Editing a minibinder against a DUF4286 family protein

The binder covered a helix on the surface of a DUF4286 family protein from a Chloroflexota bacterium, along with neighboring loops and part of the nearby sheet.

The target sequence: MAKYVFVVLSNSVSDDVDDEFNEWYSGIHVPDFLQFDSVLSARRFTRAEHQFLPSDDALGRRYLAIYEVETDDPAALFEDVHAARVDGRIRPTETIQRDPPPITMLFELTEGPVS

The starting minibinder, 81 residues long: SMFEEYGLSKKEQELLVKILKAFYREAMKNPGADFDELADLMVKAYKKKVKENPGFSEEELEKIFDASYDAMVDYYEDPDA

Folding the sequences together gives this model.
């Protein structure tokens, strides 16, 4: 099986719903996503105040989720994730910004931890 | 869930899942697909899976088609991740 990180960058629709968005994301969305056997763990991050370059906000997203994924078939995993939205295994929110949409990307592990 | 919205039996749900997985597989190969292109992919997936899985009434197939189409619209408008 190959190892990946699935990266999701997102915003809430407005500051007024940030608390509801984060409660949904951590309390509902992440647990729903962890139901898939291939999804091993999840971590959530908020964009930090200090960046390597002071004005570097090219992606325009405040929140990051990183999922560790191990699978022989990531396309099959994503097919099932899409189906889970339809069958109710993944519960939606009205608080996530859809325009612009979340940015997602799958990265395959190239090298294990280095020290 | 669309299962609840359309009142699908277990058998109908199983066919819907087969259609949707075939659709998602093709849609993911075409990340720049517009609405009409996605609709064509969904119809193609529907027709293929209906042919492979006989034994559904016209009324059952109409519900499954409507649910499949709504899922395609959902995919186009807001793919949750």

All structures were modelled, and every effect on binding is a computed judgment of the predicted interface, with nothing measured. Each step was built on, and compared with, the incumbent, meaning the best design up to that point.

At the start, the binder's N-terminus lay against target Val86 and Asp87, while its second helix ran along target Glu79, Asp80, His82 and Ala83. Its fourth helix and C-terminal tail reached target His82, Arg85, Arg98 and the sheet.

Step 1, R25V/A81F, came out far behind in the prediction. Binder Arg25, in the second helix, had formed a salt bridge with target Glu79, which valine cannot do. The terminal Ala81 had rested on target Phe6 and Val8, with a backbone hydrogen bond to His29. The variant had no reliable pose, so its contacts could not be read.

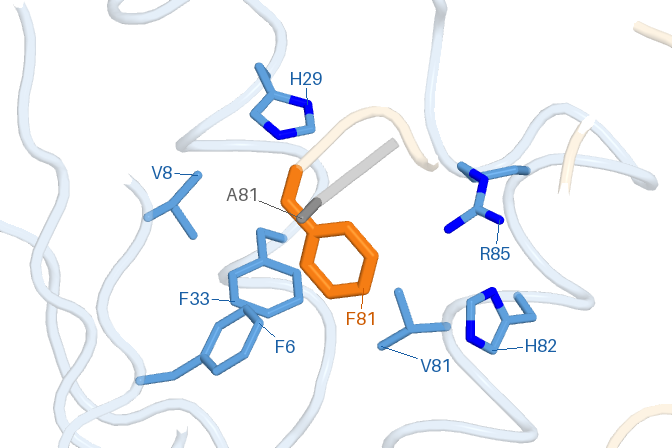
A81F near target Phe6, Val8, His29 and Arg85, with the old side chain gray, the new one orange and target residues blue. These views use one predicted model apiece and draw its polar contacts as dashes; the discussion ignores those that don't recur across predictions.

With R25M/Y75F in step 2, predicted binding was sharply reduced. Methionine kept much of arginine's length but offered target Glu79 no charge. In the fourth helix, binder Tyr75, which had leaned on target His82, lost its hydroxyl. Again the model could not settle on a placement.

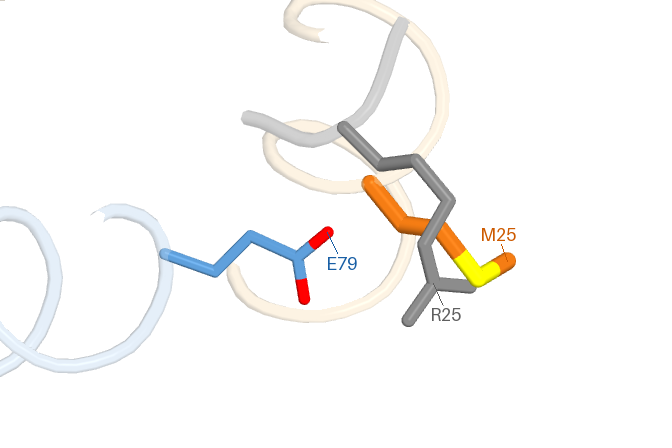
R25M beside target Glu79.

Step 3 tried R25M/A71I, which was expected to be a much weaker binder. Ala71, in the binder's fourth helix, had only grazed target Val86, and no trustworthy pose showed where the bulkier isoleucine went. These opening steps all removed the positive charge opposite target Glu79, a plausible common cause, though each carried a second edit.

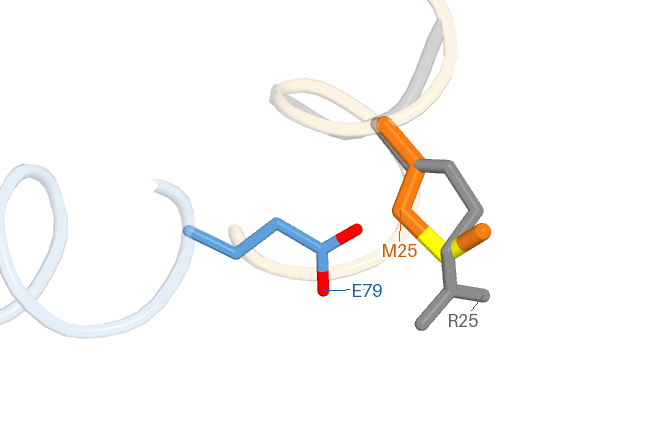
R25M beside target Glu79, with the variant laid onto the earlier design's pose.

In step 4, D78N/A81F came out ahead in the prediction and became the incumbent. In the binder's tail, Asp78 had made a salt bridge with target Arg98 and a backbone hydrogen bond to Arg85, whereas the neutral Asn78 simply lay against Arg98. Phe81 traded alanine's contacts for packing against target His29, Arg85 and Ile90. Burying a large ring may have outweighed the lost polar contacts, but neither edit was tested alone. The result also pointed toward R25V as the trouble in step 1.

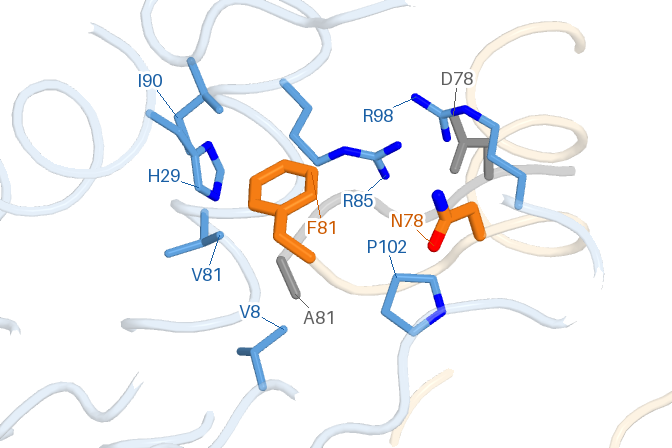
D78N/A81F among target His29, Arg85, Ile90 and Arg98.

Predicted binding was improved by A39Y/P79L in step 5, and both edits were carried forward. Position 39, in the binder's third helix, had no consistent target contact as either residue. Binder Pro79 had merely brushed target His82 and Arg85, while Leu79 packed against Arg98, whose long side chain offers some nonpolar surface. Binder Asp80 gained a backbone hydrogen bond to target Arg85, as Asp74 lost its salt bridge there and Phe81 moved off target His29. Removing proline may have let the tail settle differently, though an indirect contribution from Tyr39 remained possible.

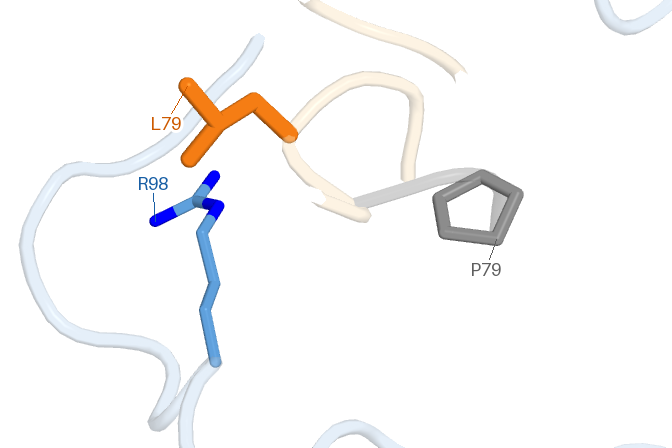
P79L beside target Arg98, with the old binder laid onto the new pose.

K21R/A71M, step 6, fell far behind in the prediction. Lys21, in the binder's second helix, had formed a salt bridge with target Asp80, and arginine preserved the charge. Methionine added bulk at position 71, near target Val86. Crowding there would also fit step 3, but without a dependable pose this remained a guess.

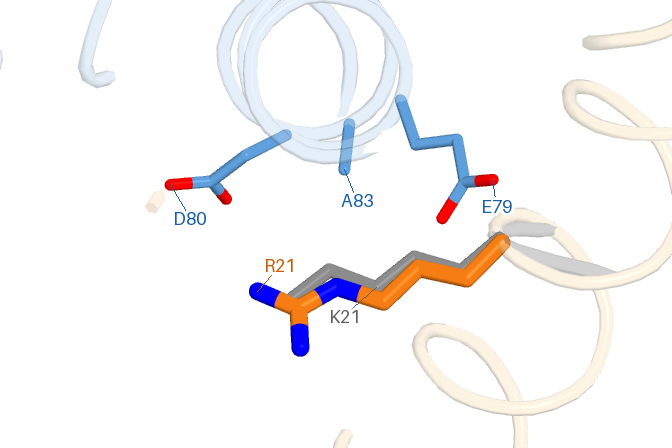
K21R near target Glu79, Asp80 and Ala83, with the variant laid onto the earlier design's pose.

Step 7, K21R/Y69L, was expected to be a weaker binder. Arg21 kept the salt bridge to target Asp80 but no longer packed against it, and came close to the like-charged target Arg89. Position 69, in the binder's fourth helix, made no lasting target contact before or after. The contacts did not settle the cause, and Y69L may have acted through the binder's own fold.

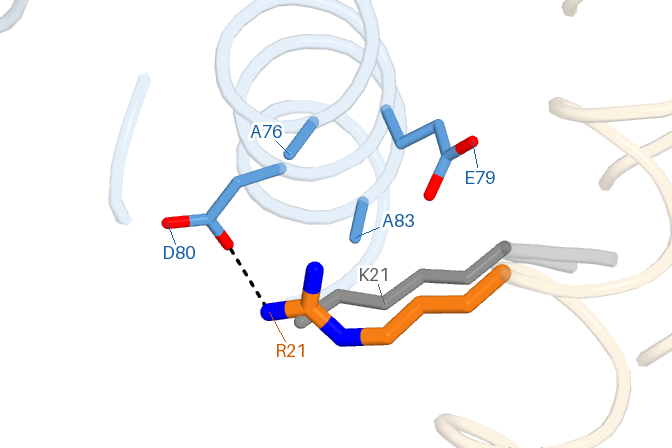
K21R near target Glu79, Asp80 and Ala83.

M2F/Y24F reduced predicted binding in step 8. Phe2, in the binder's first helix, still touched target Val86 but lacked the backbone-to-backbone hydrogen bond that Met2 had made with it. Phe24, in the second helix, retained tyrosine's packing on target Glu79, His82 and Ala83. Binder Asp80 also lost its backbone bond to target Arg85. The missing hydrogen bonds seemed a likelier explanation than any change in packing.

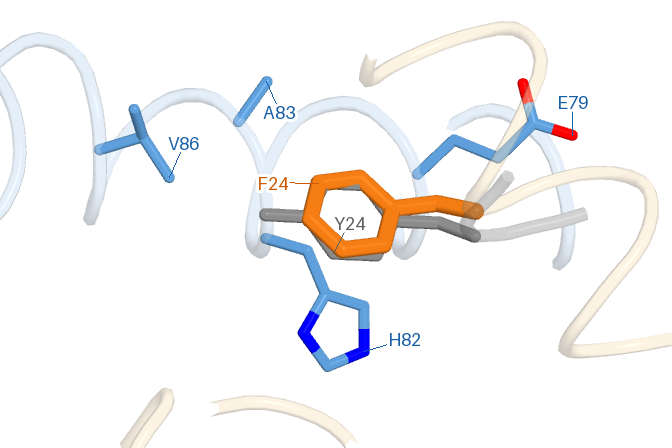
Y24F against target Glu79, His82 and Ala83.

In step 9, D80E/F81I came out behind in the prediction. Binder Asp80 had hydrogen-bonded to target His82 and, through the backbone, to Arg85. The longer Glu80 exchanged these for salt bridges with target Arg85 and Arg98 and contact with Pro102, and binder Asp74 regained its bridge to Arg85. However, Phe81 had by then been nestled against target Val8, Ile96 and Pro102, and the shorter, branched Ile81 only skimmed nearby residues. The added salt bridges apparently did not make up for the lost fit.

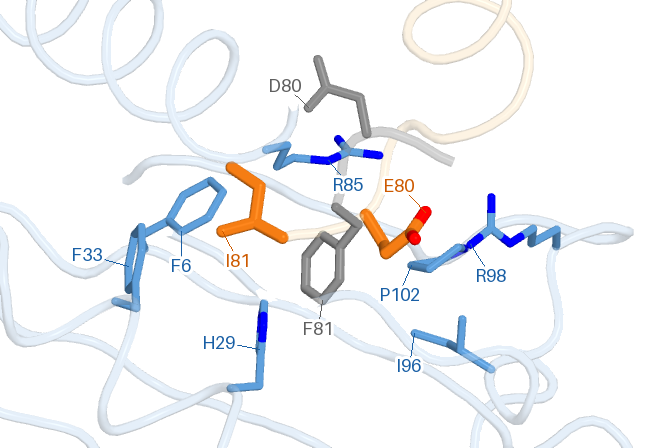
D80E/F81I near target Arg85, Ile96, Arg98 and Pro102, with the old binder laid onto the new pose.

Step 10 brought Y75F/D80Q and a large reduction in predicted binding. Phe75 still lay on target His82, and binder Phe81 picked up target Phe6. Gln80, however, gave up aspartate's bonds to target His82 and Arg85 and rested on Pro102 instead. As in step 9, a longer side chain may have unseated this part of the tail, although the missing hydroxyl at 75 could also have mattered.

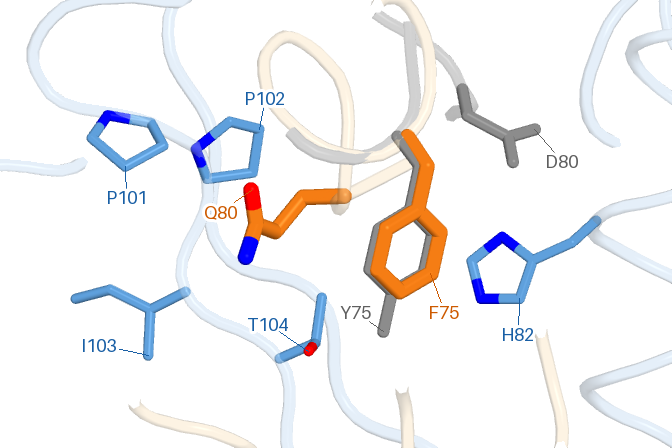
Y75F/D80Q near target His82 and Pro102, with the old binder laid onto the new pose.

S1A/M2F, in step 11, was expected to be a far weaker binder. The binder's Ser1 had touched target Asp87, and Met2 had held Val86 through both packing and a backbone bond. No convincing pose emerged. Together with step 8, this suggested that a rigid ring suited position 2 less well than flexible methionine.

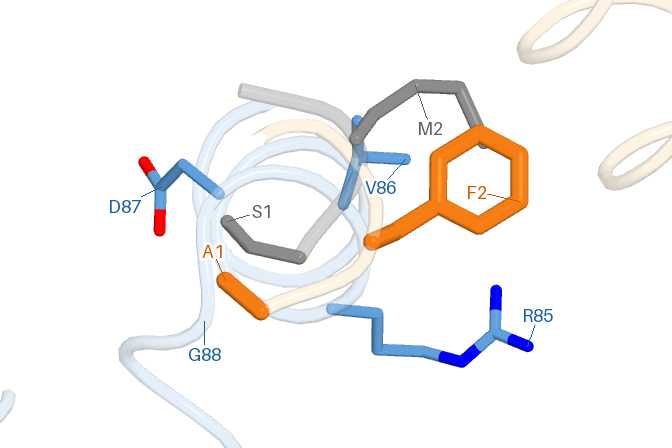
S1A/M2F near target Val86 and Asp87.

Step 12, L20A/K21R, came out far ahead in the prediction and took over as the incumbent. In the binder's second helix, Leu20 had pressed on target Val86, which Ala20 hardly reached, and binder Leu16 took up contact with it. Where lysine had engaged only target Asp80, Arg21 formed salt bridges with both Glu79 and Asp80 and packed on Glu79 and Ala83, despite sitting near Arg89. Binder Asp74 and Glu77 gained salt bridges to target Arg85 and Arg98, respectively. Meanwhile, binder Tyr24 slipped off target Glu79, and Met28 off Ala75 and Phe78. Since K21R had also featured in steps 6 and 7, arginine was evidently no guarantee. The smaller neighbor may have let the helix reseat so that arginine could reach both acids.

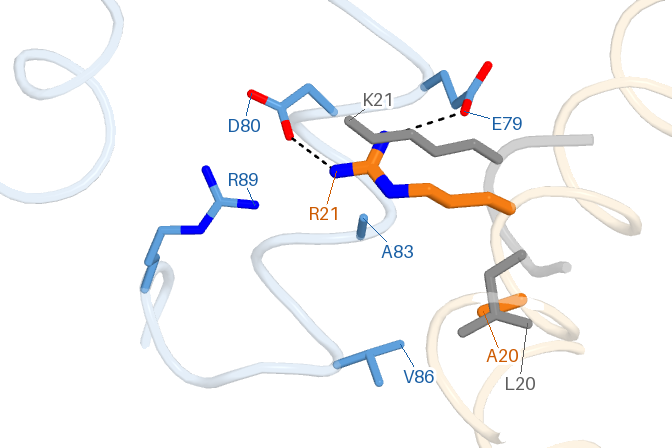
L20A/K21R near target Glu79, Asp80, Ala83, Val86 and Arg89.

R25K/F81M left predicted binding essentially unchanged in step 13, and the incumbent stayed. Lys25 touched target Glu79 without arginine's salt bridge, suggesting that a nearby positive charge could be enough in this design. Met81 kept phenylalanine's contacts with target Val8, Ile96 and Pro102 and the backbone bond to His29. It lost the packing on Tyr25 and His29 but reached Thr104, so a flexible hydrophobic side chain seemed an acceptable stand-in.

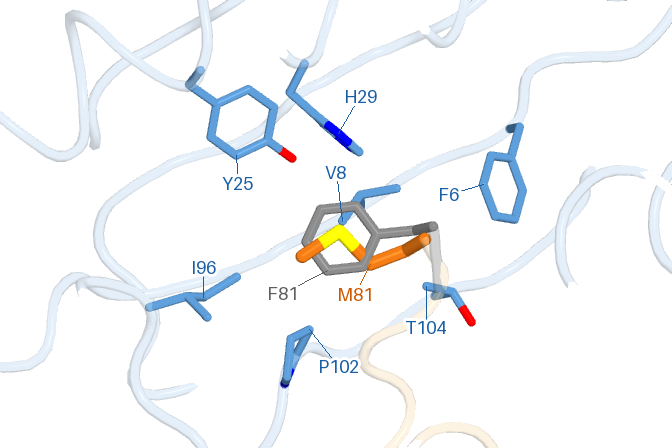
F81M among target Val8, His29, Ile96, Pro102 and Thr104.

For Y75T/D80Y, step 14, predicted binding was greatly reduced. The short Thr75 scarcely reached target His82, and Tyr80 found no stable contact where aspartate had engaged His82 and Arg85. Binder Tyr24 also lost its hydrogen bond to the target's His82 backbone, and Met2 let go of Val86. New packing by binder Ala20, Arg21 and Tyr24 apparently could not offset the looser hold around target His82.

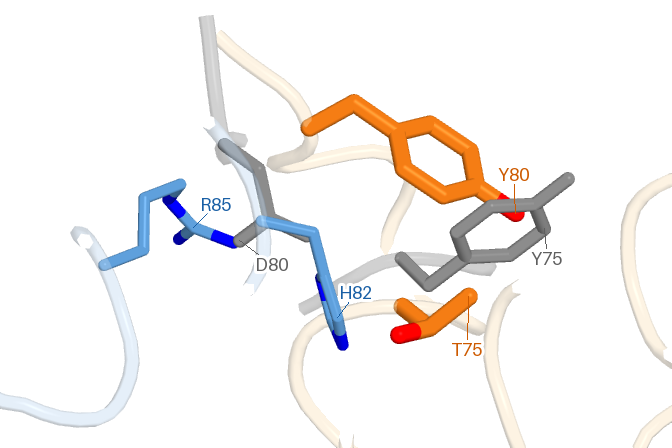
Y75T/D80Y near target His82 and Arg85.

Step 15, R21Y/Y75W, was expected to be a much weaker binder. Tyr21 hydrogen-bonded to target Asp80 and packed on it and Ala83, but the salt bridges were gone. Trp75 stayed on target His82. Binder Met28 recovered target Ala75 and Phe78, while in the tail Asn78 lost a hydrogen bond to target Thr104 and Leu79 left Pro102. Losing the charge opposite the acidic pair was a plausible cause, though tryptophan's bulk may have contributed.

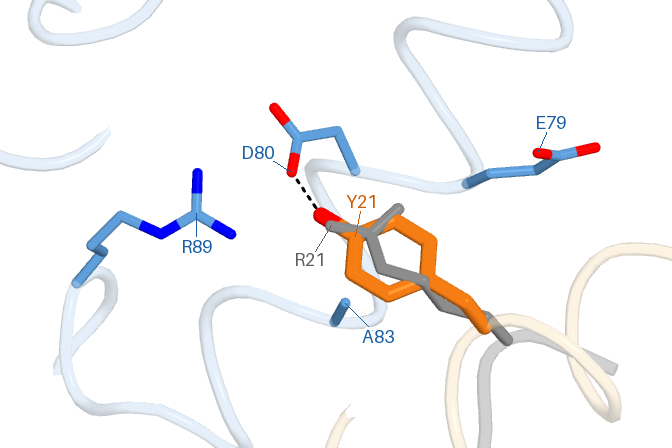
R21Y near target Glu79, Asp80, Ala83 and Arg89.

In step 16, E77G/F81Y landed far behind in the prediction. Glycine removed the salt bridge from the binder's fourth helix to target Arg98 and may have loosened the helix end. Tyr81 packed only on target Phe6, abandoning phenylalanine's seat, perhaps because the hydroxyl fitted poorly there. Binder Asn78 lost its hydrogen bonds to target Pro102 and Thr104, and Leu79 lost Pro102. Either edit could have dislodged the tail.

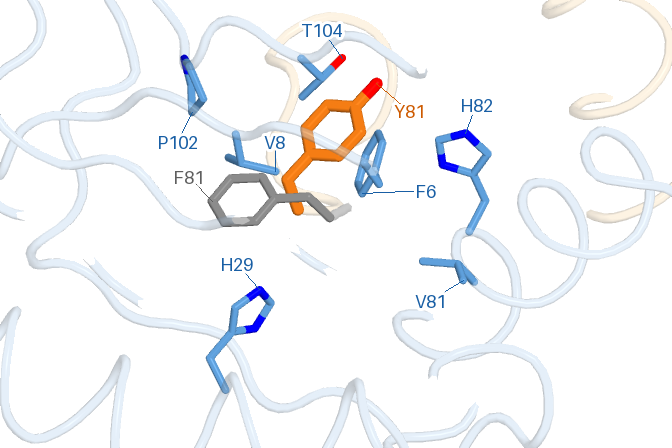
F81Y near target Phe6, Val8, His29 and Pro102.

Predicted binding was about the same with D74L/E77Q in step 17, so the incumbent was kept. Both edits removed salt bridges from the binder's fourth helix: Leu74 packed against target Arg85 instead, and Gln77 only brushed Arg98 and nearby prolines. The tail also lost backbone bonds to target Arg85 and His29. These bridges therefore looked dispensable, and the lost charge at 77 seemed unlikely to explain step 16 by itself.

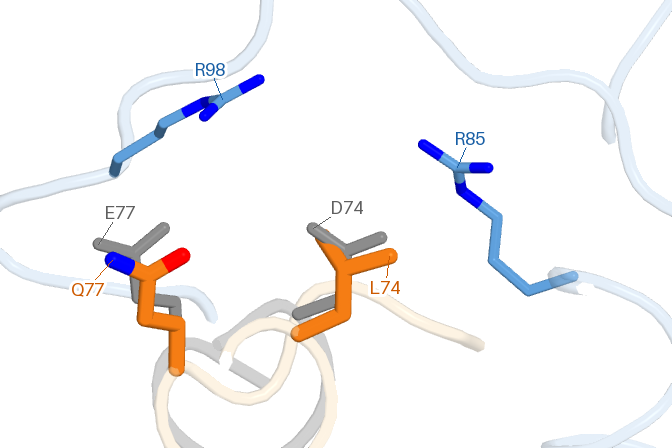
D74L/E77Q beside target Arg85 and Arg98.

The best design overall came from step 12 and carried L20A/K21R/A39Y/D78N/P79L/A81F. It had a confidently modelled interface and was expected to be a much stronger binder than the start.

Its sequence: SMFEEYGLSKKEQELLVKIARAFYREAMKNPGADFDELYDLMVKAYKKKVKENPGFSEEELEKIFDASYDAMVDYYENLDF

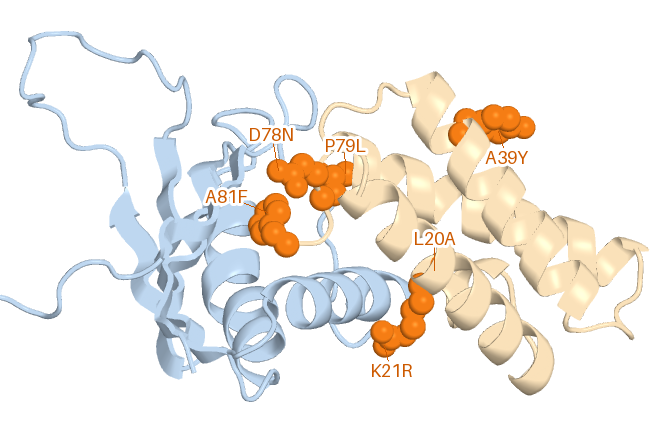
The final complex, with the target pale blue, the binder pale orange and side chains that differ from the start as orange spheres.

Because edits always came in pairs, the preferences at single positions are inferences. The predictions favored positive side chains at binder positions 21 and 25, facing target Glu79 and Asp80, with Arg21 doing best beside a small Ala20. Around target His82 they favored keeping binder Tyr24, Tyr75 and the short Asp80, and at target Val86, binder Met2. In the tail, they favored Asn78 hydrogen-bonding to target Pro102 and Thr104, Leu79 against Arg98, and phenylalanine or methionine at 81 on the hydrophobic patch of target Val8, Ile96 and Pro102.

The predictions went against designs with a neutral residue at binder position 21 or 25, phenylalanine at 2, extra bulk at 71, glycine at 77, a replacement for Tyr75 or Asp80, or isoleucine or tyrosine at 81. Salt bridges to target Arg85 and Arg98 appeared optional, and the modelled interface seemed to gain more from a well-seated tail and positive charge opposite the target's acidic pair.